Point mutations in a minibinder against a Bacteroidota DUF2147 domain-containing protein

The binder covers a patch of beta strands and an adjoining loop on a DUF2147 domain-containing protein from Bacteroidota. The loop is rich in isoleucine and leucine, while the strands present lysine, arginine and tyrosine side chains. The binder has 63 residues, arranged as an N-terminal loop and three helices. All structures and binding effects described here are computed, with no measurements behind them.

Target sequence: MKKLVFFACILCLCTSFRYKADDSIVGTWINSKGQVHLQIYKQDNKYYGKIIWLQSPNQPNGMPKVDKNNPDHSLRTQPIIGLVILRDFTYRDEEWTSGRIYDPESGKVYRGIMKMPDDATLNMRGYIGISLLGRTETWKRVTK

Starting binder sequence: DSNEKIDFDLTPEQLDMLFEFMEEREDMSEAEVAKALLEFLKENGDEDLLARFEKFYYRYYAQ

Predicted complex (target, then binder):
């Protein structure tokens, strides 16, 4: 009985110390305006993000919102829900870097850097060329 | 350390306005881009953005 409790405590401590910080970004996030849920997932040792929910999912005519500003005209009818907007991020030095962010509002692609100041907060920075000049948005984790 | 990273934030509208400016200068040094941006904003930017960037520029790049 004592040995089993001891192992349980050790396992908790070991898993706590061996927690993979790079996977902490995986999950569902909501932007500061509460308008978008983004599902971040890992695939082939890289991180991606897909829009899974919109507060206002439809156009005024009742049809789903589409990627209407995409520079590729053949893609302008694809739904916003299901769209992968974060691509190819890699974890390095406590950051997710080297990825790209697609903004369907502008139709533009930015370089990306993401940081988690705590388990519930995601700071997502998009920039062009040098990271000095860009824009950071804060997202909050959606718990279940 | 509070001086570890120096970032300048743009609004979505400002980032969109500057997209071509930045894209044309992706291979320039940070200091060269900062100087070119200051001159661009003096002729093409809003007053708030220019005032914010000018303070930032003289703190970090004017030497």
């Amino acid at each position: 009985m004592k040995k089993l409790v001891f192992f349980a405590c050790i396992l908790c401590l070991c898993t706590s110390f061996r927690y993979k910080a790079d996977d902490s970004i995986v999950g569902t996030w909501i932007n500061s305006k509460g308008q978008v849920h983004l599902q971040i997932y890992k695939q082939d040792n890289k991180y991606y993000g897909k829009i899974i929910w919109l507060q206002s999912p439809n156009q005024p005519n009742g049809m789903p919102k589409v990627d209407k500003n995409n520079p590729d005209h053949s893609l302008r009818t694809q739904p916003i829900i299901g769209l992968v907007i974060l691509r190819d991020f890699t974890y390095r030095d406590e950051e997710w870097t080297s990825g790209r962010i697609y903004d369907p509002e502008s139709g533009k692609v930015y370089r990306g850097i993401m940081k988690m100041p705590d388990d519930a907060t995601l700071n997502m920075r998009g920039y062009i060329g040098i990271s000095l000049l860009g824009r950071t948005e804060t997202w909050k984790r959606v718990t279940k | 350390d509070s001086n570890e990273k120096i970032d300048f934030d743009l609004t979505p509208e400002q980032l969109d306005m500057l997209f071509e400016f930045m894209e044309e200068r992706e291979d320039m040094s940070e200091a060269e881009v900062a100087k070119a941006l200051l001159e661009f904003l003096k002729e093409n930017g809003d007053e708030d953005l220019l005032a914010r960037f000018e303070k930032f520029y003289y703190r970090y790049y004017a030497q």

Each mutant is made from the best design so far, initially the starting binder, and compared with it. Mutations are always in the binder.

1. Asp16 to Glu and Phe19 to Gln both alter helix 1. Asp16 forms a salt bridge and a backbone hydrogen bond with target Lys108, and Phe19 rests against target Lys108, Tyr110 and Ile128. The mutant ranks worse and has no reliable bound pose. Replacing an aromatic ring with a polar amide probably costs nonpolar packing, though the two mutations cannot be judged separately.

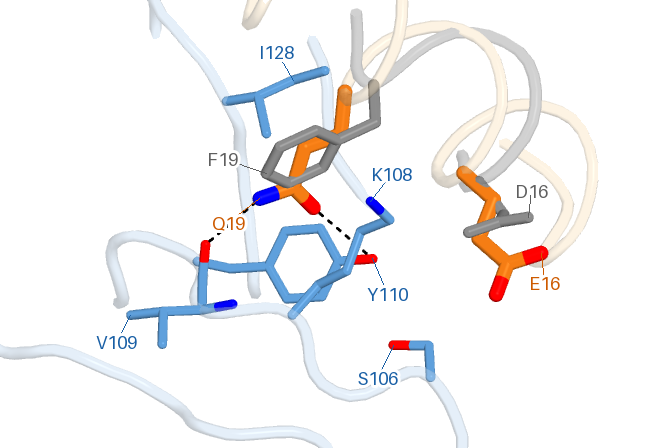
Asp16 to Glu and Phe19 to Gln near target Lys108, Tyr110 and Ile128, with old side chains gray, new ones orange and target residues blue. Here and below, any dashes link polar atoms that lie close in one sampled model; some don't hold up in repeat predictions, and the text doesn't count them.

2. Met22 to Tyr in helix 1 comes with Leu37 to Arg in helix 2. Both original residues touch target Leu133, and Met22 also meets Ile128. Predicted affinity decreases, and the binder cannot be placed with confidence. A hydroxyl and a charge may be poor company for these aliphatic side chains.

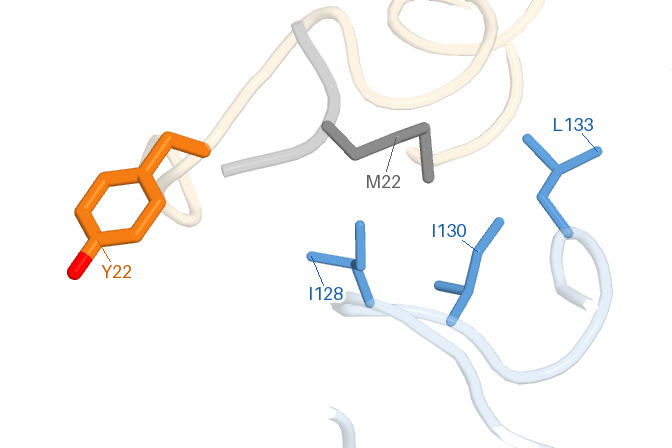
Met22 to Tyr beside target Ile128, Ile130 and Leu133, with the mutant laid onto the earlier pose.

3. Asp16 to Glu is paired with Leu37 to Arg, changing the salt bridge partner of target Lys108 and a hydrophobic neighbor of target Leu133. The pair ranks worse, and its binding geometry is uncertain. Glutamate keeps the charge, so arginine beside a leucine seems the likelier problem, but neither mutation is tested alone.

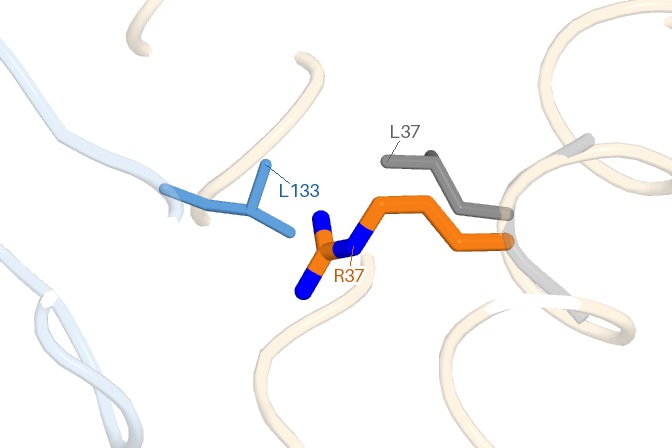
Leu37 to Arg beside target Leu133, with the mutant laid onto the earlier pose.

4. Ile6 to Pro changes an N-terminal loop residue that only grazes target Leu132. The modelled interface improves greatly, and Pro6 is carried forward. Proline makes no consistent target contact, but binder Asp9 gains a hydrogen bond to the backbone of target Thr136, and binder Leu10 and Leu15 settle against target Leu133 and Gly134, respectively. Binder Asp7 and Phe8 lose some contacts. Proline may act indirectly, by restricting the loop's shape.

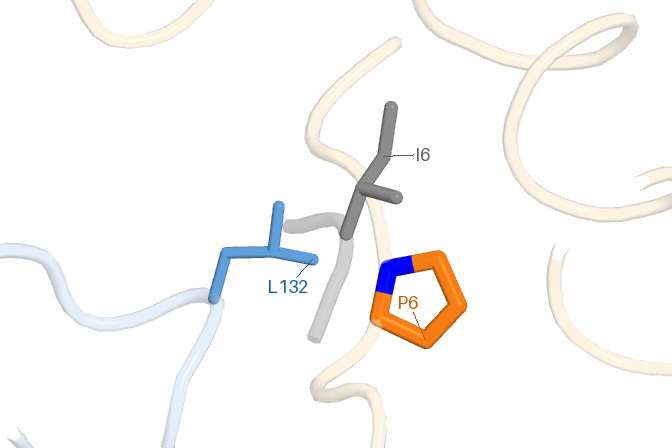
Ile6 to Pro near target Leu132.

5. Met22 to Phe replaces a flexible side chain lying against target Ile128 and Leu133. Predicted affinity decreases sharply. The ring touches the same two residues, but binder Asp9, Leu15 and Phe21 lose contacts while Asp7 and Phe8 gain some. With its present neighbors, the rigid ring may fit only by disturbing the surrounding packing.

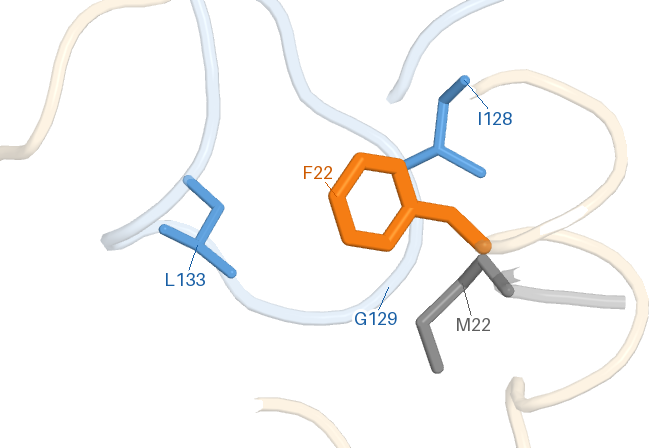
Met22 to Phe beside target Ile128, Gly129 and Leu133.

6. Phe8 to Ser and Leu10 to Tyr both fall in the N-terminal loop. The Phe8 backbone hydrogen bonds to target Arg125, while Leu10 touches target Leu133 and pairs backbones with Gly134. This mutant ranks far worse, with no dependable pose. Both new residues could still make backbone bonds, so the original side chains probably help position the loop.

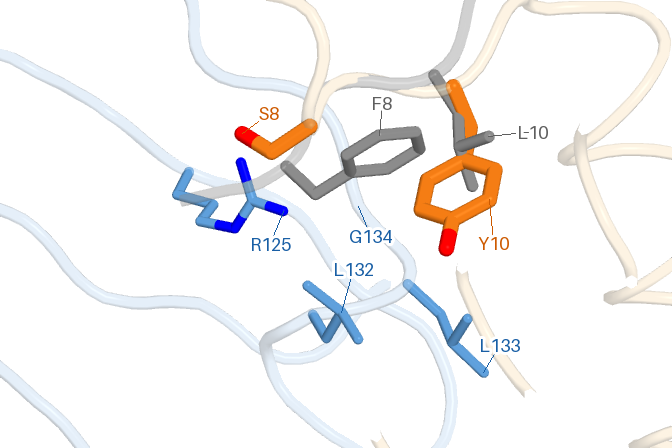
Phe8 to Ser and Leu10 to Tyr near target Arg125, Leu132, Leu133 and Gly134.

7. Phe56 to Leu alters a helix 3 residue that leans on target Leu132. The modelled interface deteriorates markedly. Leucine hardly reaches Leu132, and binder Phe21 loses target Leu133, although binder Phe8 and Leu37 gain packing. In this version of the binder, the ring's reach appears to matter.

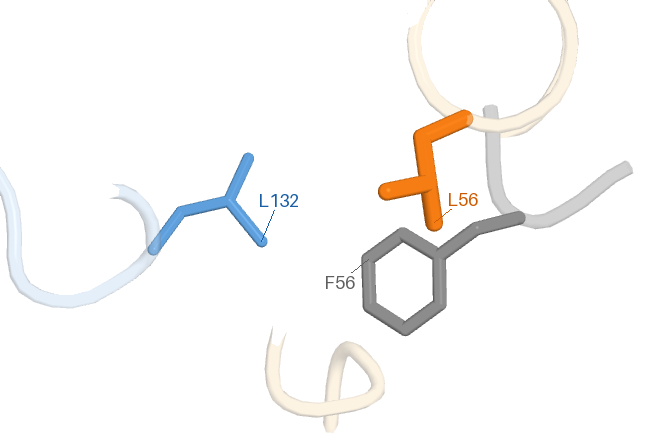
Phe56 to Leu beside target Leu132.

8. Val33 to Lys changes a helix 2 residue in contact with target Ile130. Predicted affinity is about the same, so valine stays. Lysine lies along target Gly129 and Ile130 and hydrogen bonds to the Gly129 backbone. Its hydrocarbon stem may stand in for valine, while gains and losses elsewhere seem to cancel.

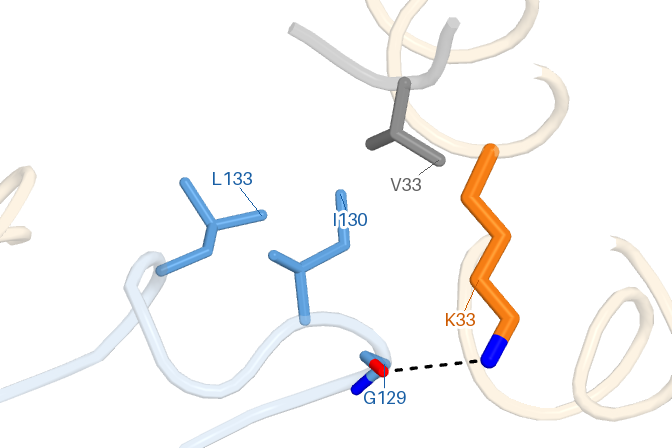
Val33 to Lys near target Gly129, Ile130 and Leu133.

9. Phe8 to Lys is combined with Val33 to Leu. Phe8 bonds through its backbone to target Arg125, and Val33 touches target Ile130. The combination ranks far worse and yields no trustworthy pose. Lysine is the more drastic change and might be repelled by Arg125, but this pair does not isolate it.

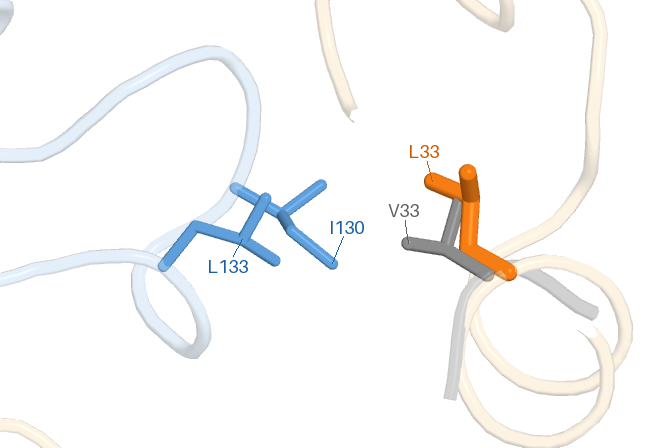
Val33 to Leu near target Ile130 and Leu133, with the mutant laid onto the earlier pose.

10. Phe8 to Thr changes only the residue whose backbone bonds to target Arg125. Predicted affinity decreases steeply, and the binder's placement becomes uncertain. The side chain evidently matters beyond that backbone bond, perhaps because a large nonpolar ring organizes the loop in a way that small, polar threonine cannot.

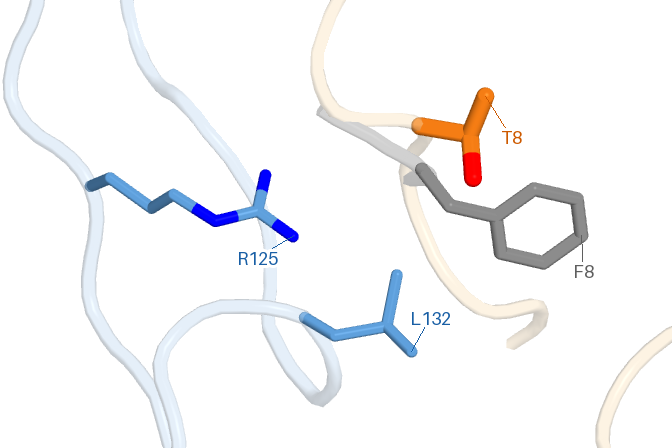
Phe8 to Thr near target Arg125 and Leu132.

11. Leu15 to Ile and Met22 to Phe both sit in helix 1. Each original residue touches target Ile128 and Leu133, and Leu15 also meets Gly134. The modelled interface improves, and both mutations are kept. The pose shifts, with Ile15 against target Lys108 and Ile128, and Phe22 across target Ile128, Gly129, Ile130 and Leu133. Binder Lys5 gains a hydrogen bond to target Ser131, and binder Asp7 moves from target Arg125 to Arg135. Since Phe22 alone ranks far worse, the change at position 15 probably permits a pose that accommodates the ring.

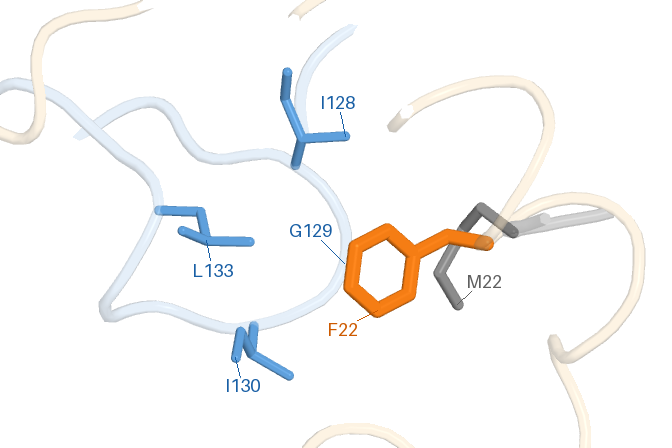
Met22 to Phe beside target Ile128, Gly129, Ile130 and Leu133, with the old binder laid onto the new pose.

12. Phe19 to Tyr accompanies Leu37 to Trp. Phe19 nestles among target Lys108, Val109, Tyr110 and Ile128, whereas Leu37 just brushes target Leu133. The mutant ranks far worse, and no convincing pose emerges. Either an awkwardly buried hydroxyl or the bulk of tryptophan could be responsible.

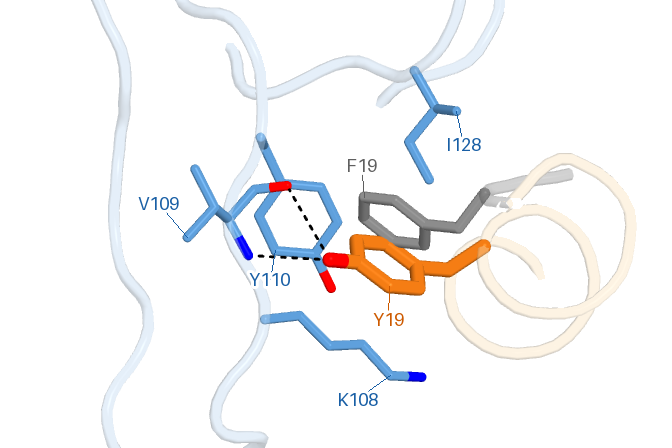
Phe19 to Tyr among target Lys108, Val109, Tyr110 and Ile128.

13. Ile15 to Lys is made together with Phe56 to Leu. Ile15 touches target Lys108 and Ile128, and Phe56 touches target Leu132. Predicted affinity increases, making this the best design so far. Lys15 keeps the Ile128 contact, presumably through its stem, while Leu56 scarcely meets Leu132 and binder Phe8 and Phe53 lose contact with it. These contacts do not explain the gain. Leu56 ranks far worse in mutant 7, so its effect may depend on the shifted pose or on Lys15.

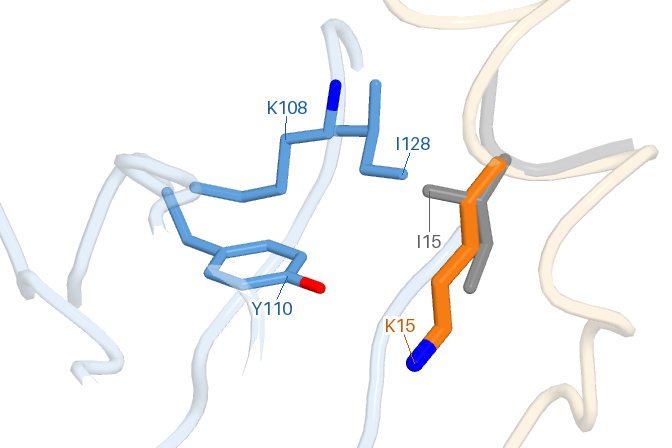
Ile15 to Lys near target Lys108, Tyr110 and Ile128.

14. Lys5 to Met and Tyr60 to Asp change two neighbors of target Leu132. Lys5 also hydrogen bonds to target Ser131 and, through its backbone, to Arg125. The mutant ranks about the same and is not kept. Met5 lacks the Ser131 hydrogen bond but retains the backbone bond and lies against Arg125, Ser131 and Leu132, while Asp60 still reaches Leu132. The extra packing may offset the missing bond.

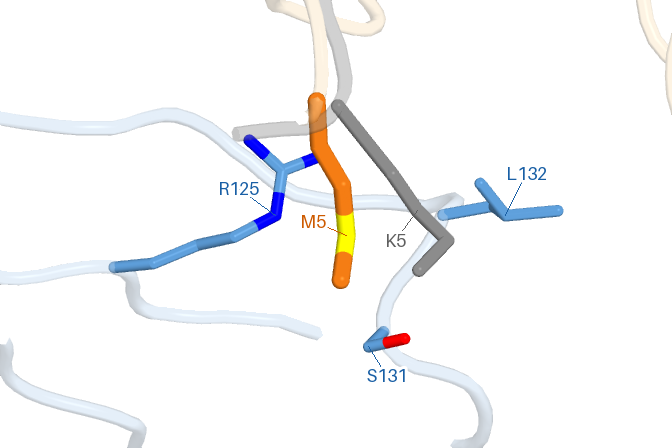
Lys5 to Met near target Arg125, Ser131 and Leu132.

15. Ser2 to Trp is paired with Phe22 to Leu. Ser2 makes glancing contact with target Lys115, and Phe22 covers target Ile128, Gly129, Ile130 and Leu133. The modelled interface deteriorates. Trp2 hydrogen bonds to target Glu95 and spreads over a patch including Ile113, Lys115 and Arg125, but Leu22 reaches only Ile128 and Gly129. Reduced coverage of the hydrophobic loop may outweigh the new peripheral contacts, though neither mutation is isolated.

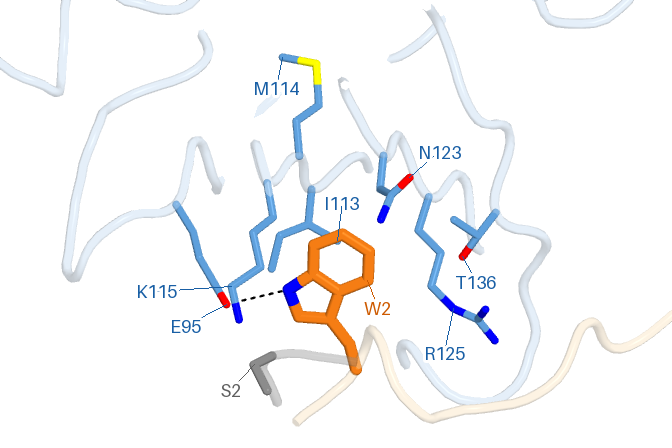
Ser2 to Trp near target Glu95, Ile113, Lys115 and Arg125, with the old binder laid onto the new pose.

16. Glu30 to Arg reverses the charge of a helix 2 residue resting on target Ile130. Predicted affinity is essentially unchanged, and Glu30 stays. Arginine only skims Ile130, which suggests that neither this contact nor the sign of the charge contributes much.

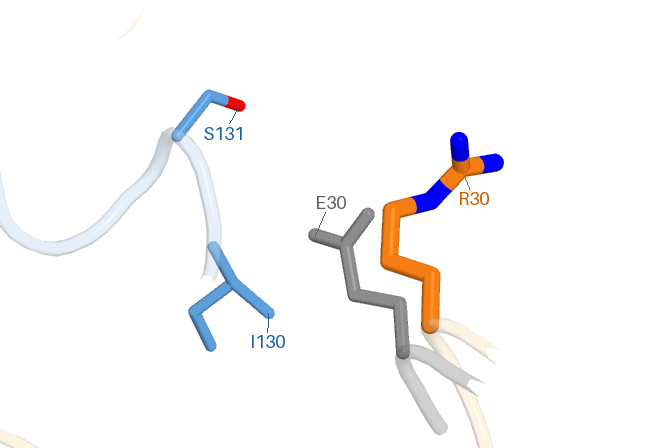
Glu30 to Arg near target Ile130 and Ser131.

17. Leu10 to Phe enlarges a loop residue that now lightly touches target Ile128 and Leu133. The mutant ranks worse. Phenylalanine makes fuller contact with both, so the contacts alone do not account for the result. The larger ring might strain the binder's loop.

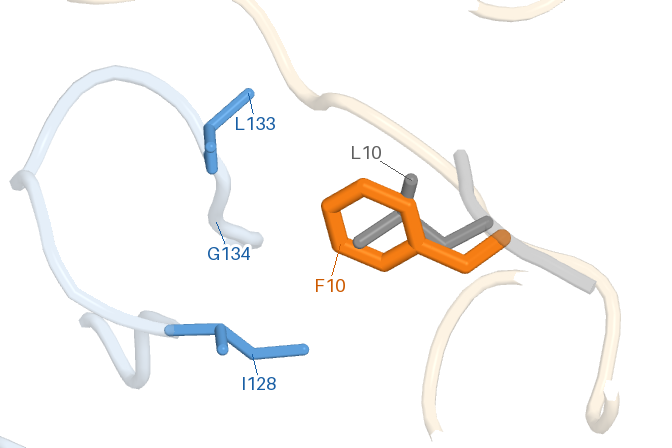
Leu10 to Phe beside target Ile128, Leu133 and Gly134.

18. Phe8 to Asp replaces a residue that, in the current pose, lies against target Leu133 and pairs backbones with Gly134. The modelled interface deteriorates severely. Asp8 has only a marginal contact with target Arg135, and binder Lys5 loses its hydrogen bonds to target Arg125 and Ser131. The ring probably anchors this whole stretch of loop, consistent with the other mutants at position 8.

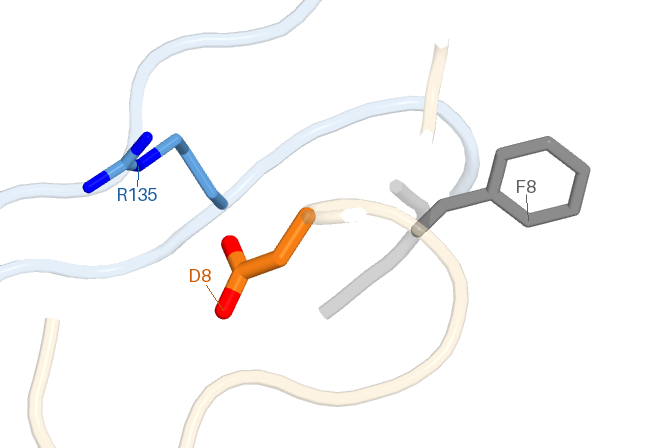
Phe8 to Asp near target Arg135, with the old binder laid onto the new pose.

19. Lys15 to Glu comes with Val33 to Leu. Lys15 rests on target Ile128, and Val33 is in faint contact with target Ile130. The mutant ranks about level, and neither mutation is kept. Glu15 retains Ile128 and adds a salt bridge to target Lys108 and a hydrogen bond to Tyr110, while Leu33 sits against Ile130. The cost of stripping water from the polar groups may cancel the new bonds.

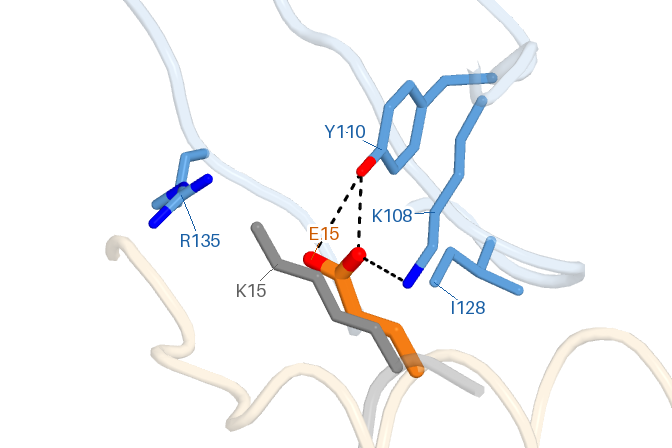
Lys15 to Glu near target Lys108, Tyr110, Ile128 and Arg135.

The best design overall is mutant 13, which differs from the start by Ile6 to Pro, Leu15 to Lys, Met22 to Phe and Phe56 to Leu. It ranks far better than the starting binder, and its interface is predicted with confidence.

Final binder sequence: DSNEKPDFDLTPEQKDMLFEFFEEREDMSEAEVAKALLEFLKENGDEDLLARFEKLYYRYYAQ

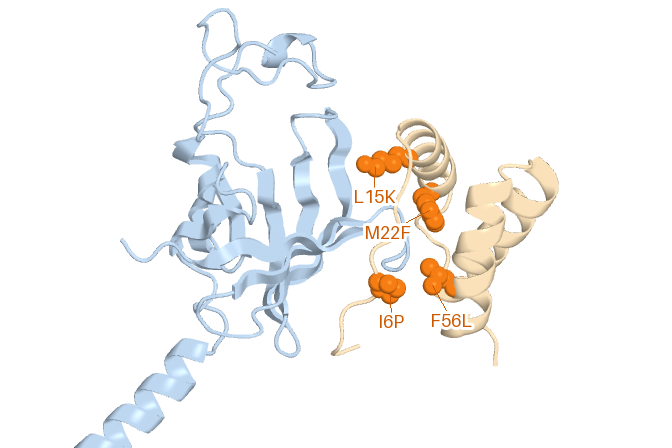
The final complex, with the target pale blue, the binder pale orange and the side chains that differ from the start as orange spheres.

For this target, the predictions favor nonpolar coverage of the loop from Ile128 to Leu133. Binder Phe8, Leu18, Phe22 and Phe53 surround target Leu133, binder Phe19 spans target Ile128 and the strand bearing Tyr110, and binder Tyr60 and Tyr61 cover target Leu132. Acidic residues meet the basic strands, with binder Asp16 opposite target Lys108 and binder Asp7 and Asp9 opposite target Arg135.

Within the binder, the predictions favor proline at position 6, phenylalanine at 8 and 19, and leucine over an aromatic at 10. Phenylalanine at 22 is favored only alongside a change at 15, and leucine at 56 only in the later design with Lys15. Positions 5, 30, 33 and 60 tolerate the alternatives tried, at least in some backgrounds. The predictions argue against polar or charged residues at 8 and, on the weaker evidence of paired mutations, against added polarity at 19 or arginine or tryptophan at 37. Extra contacts alone do not reliably increase predicted affinity.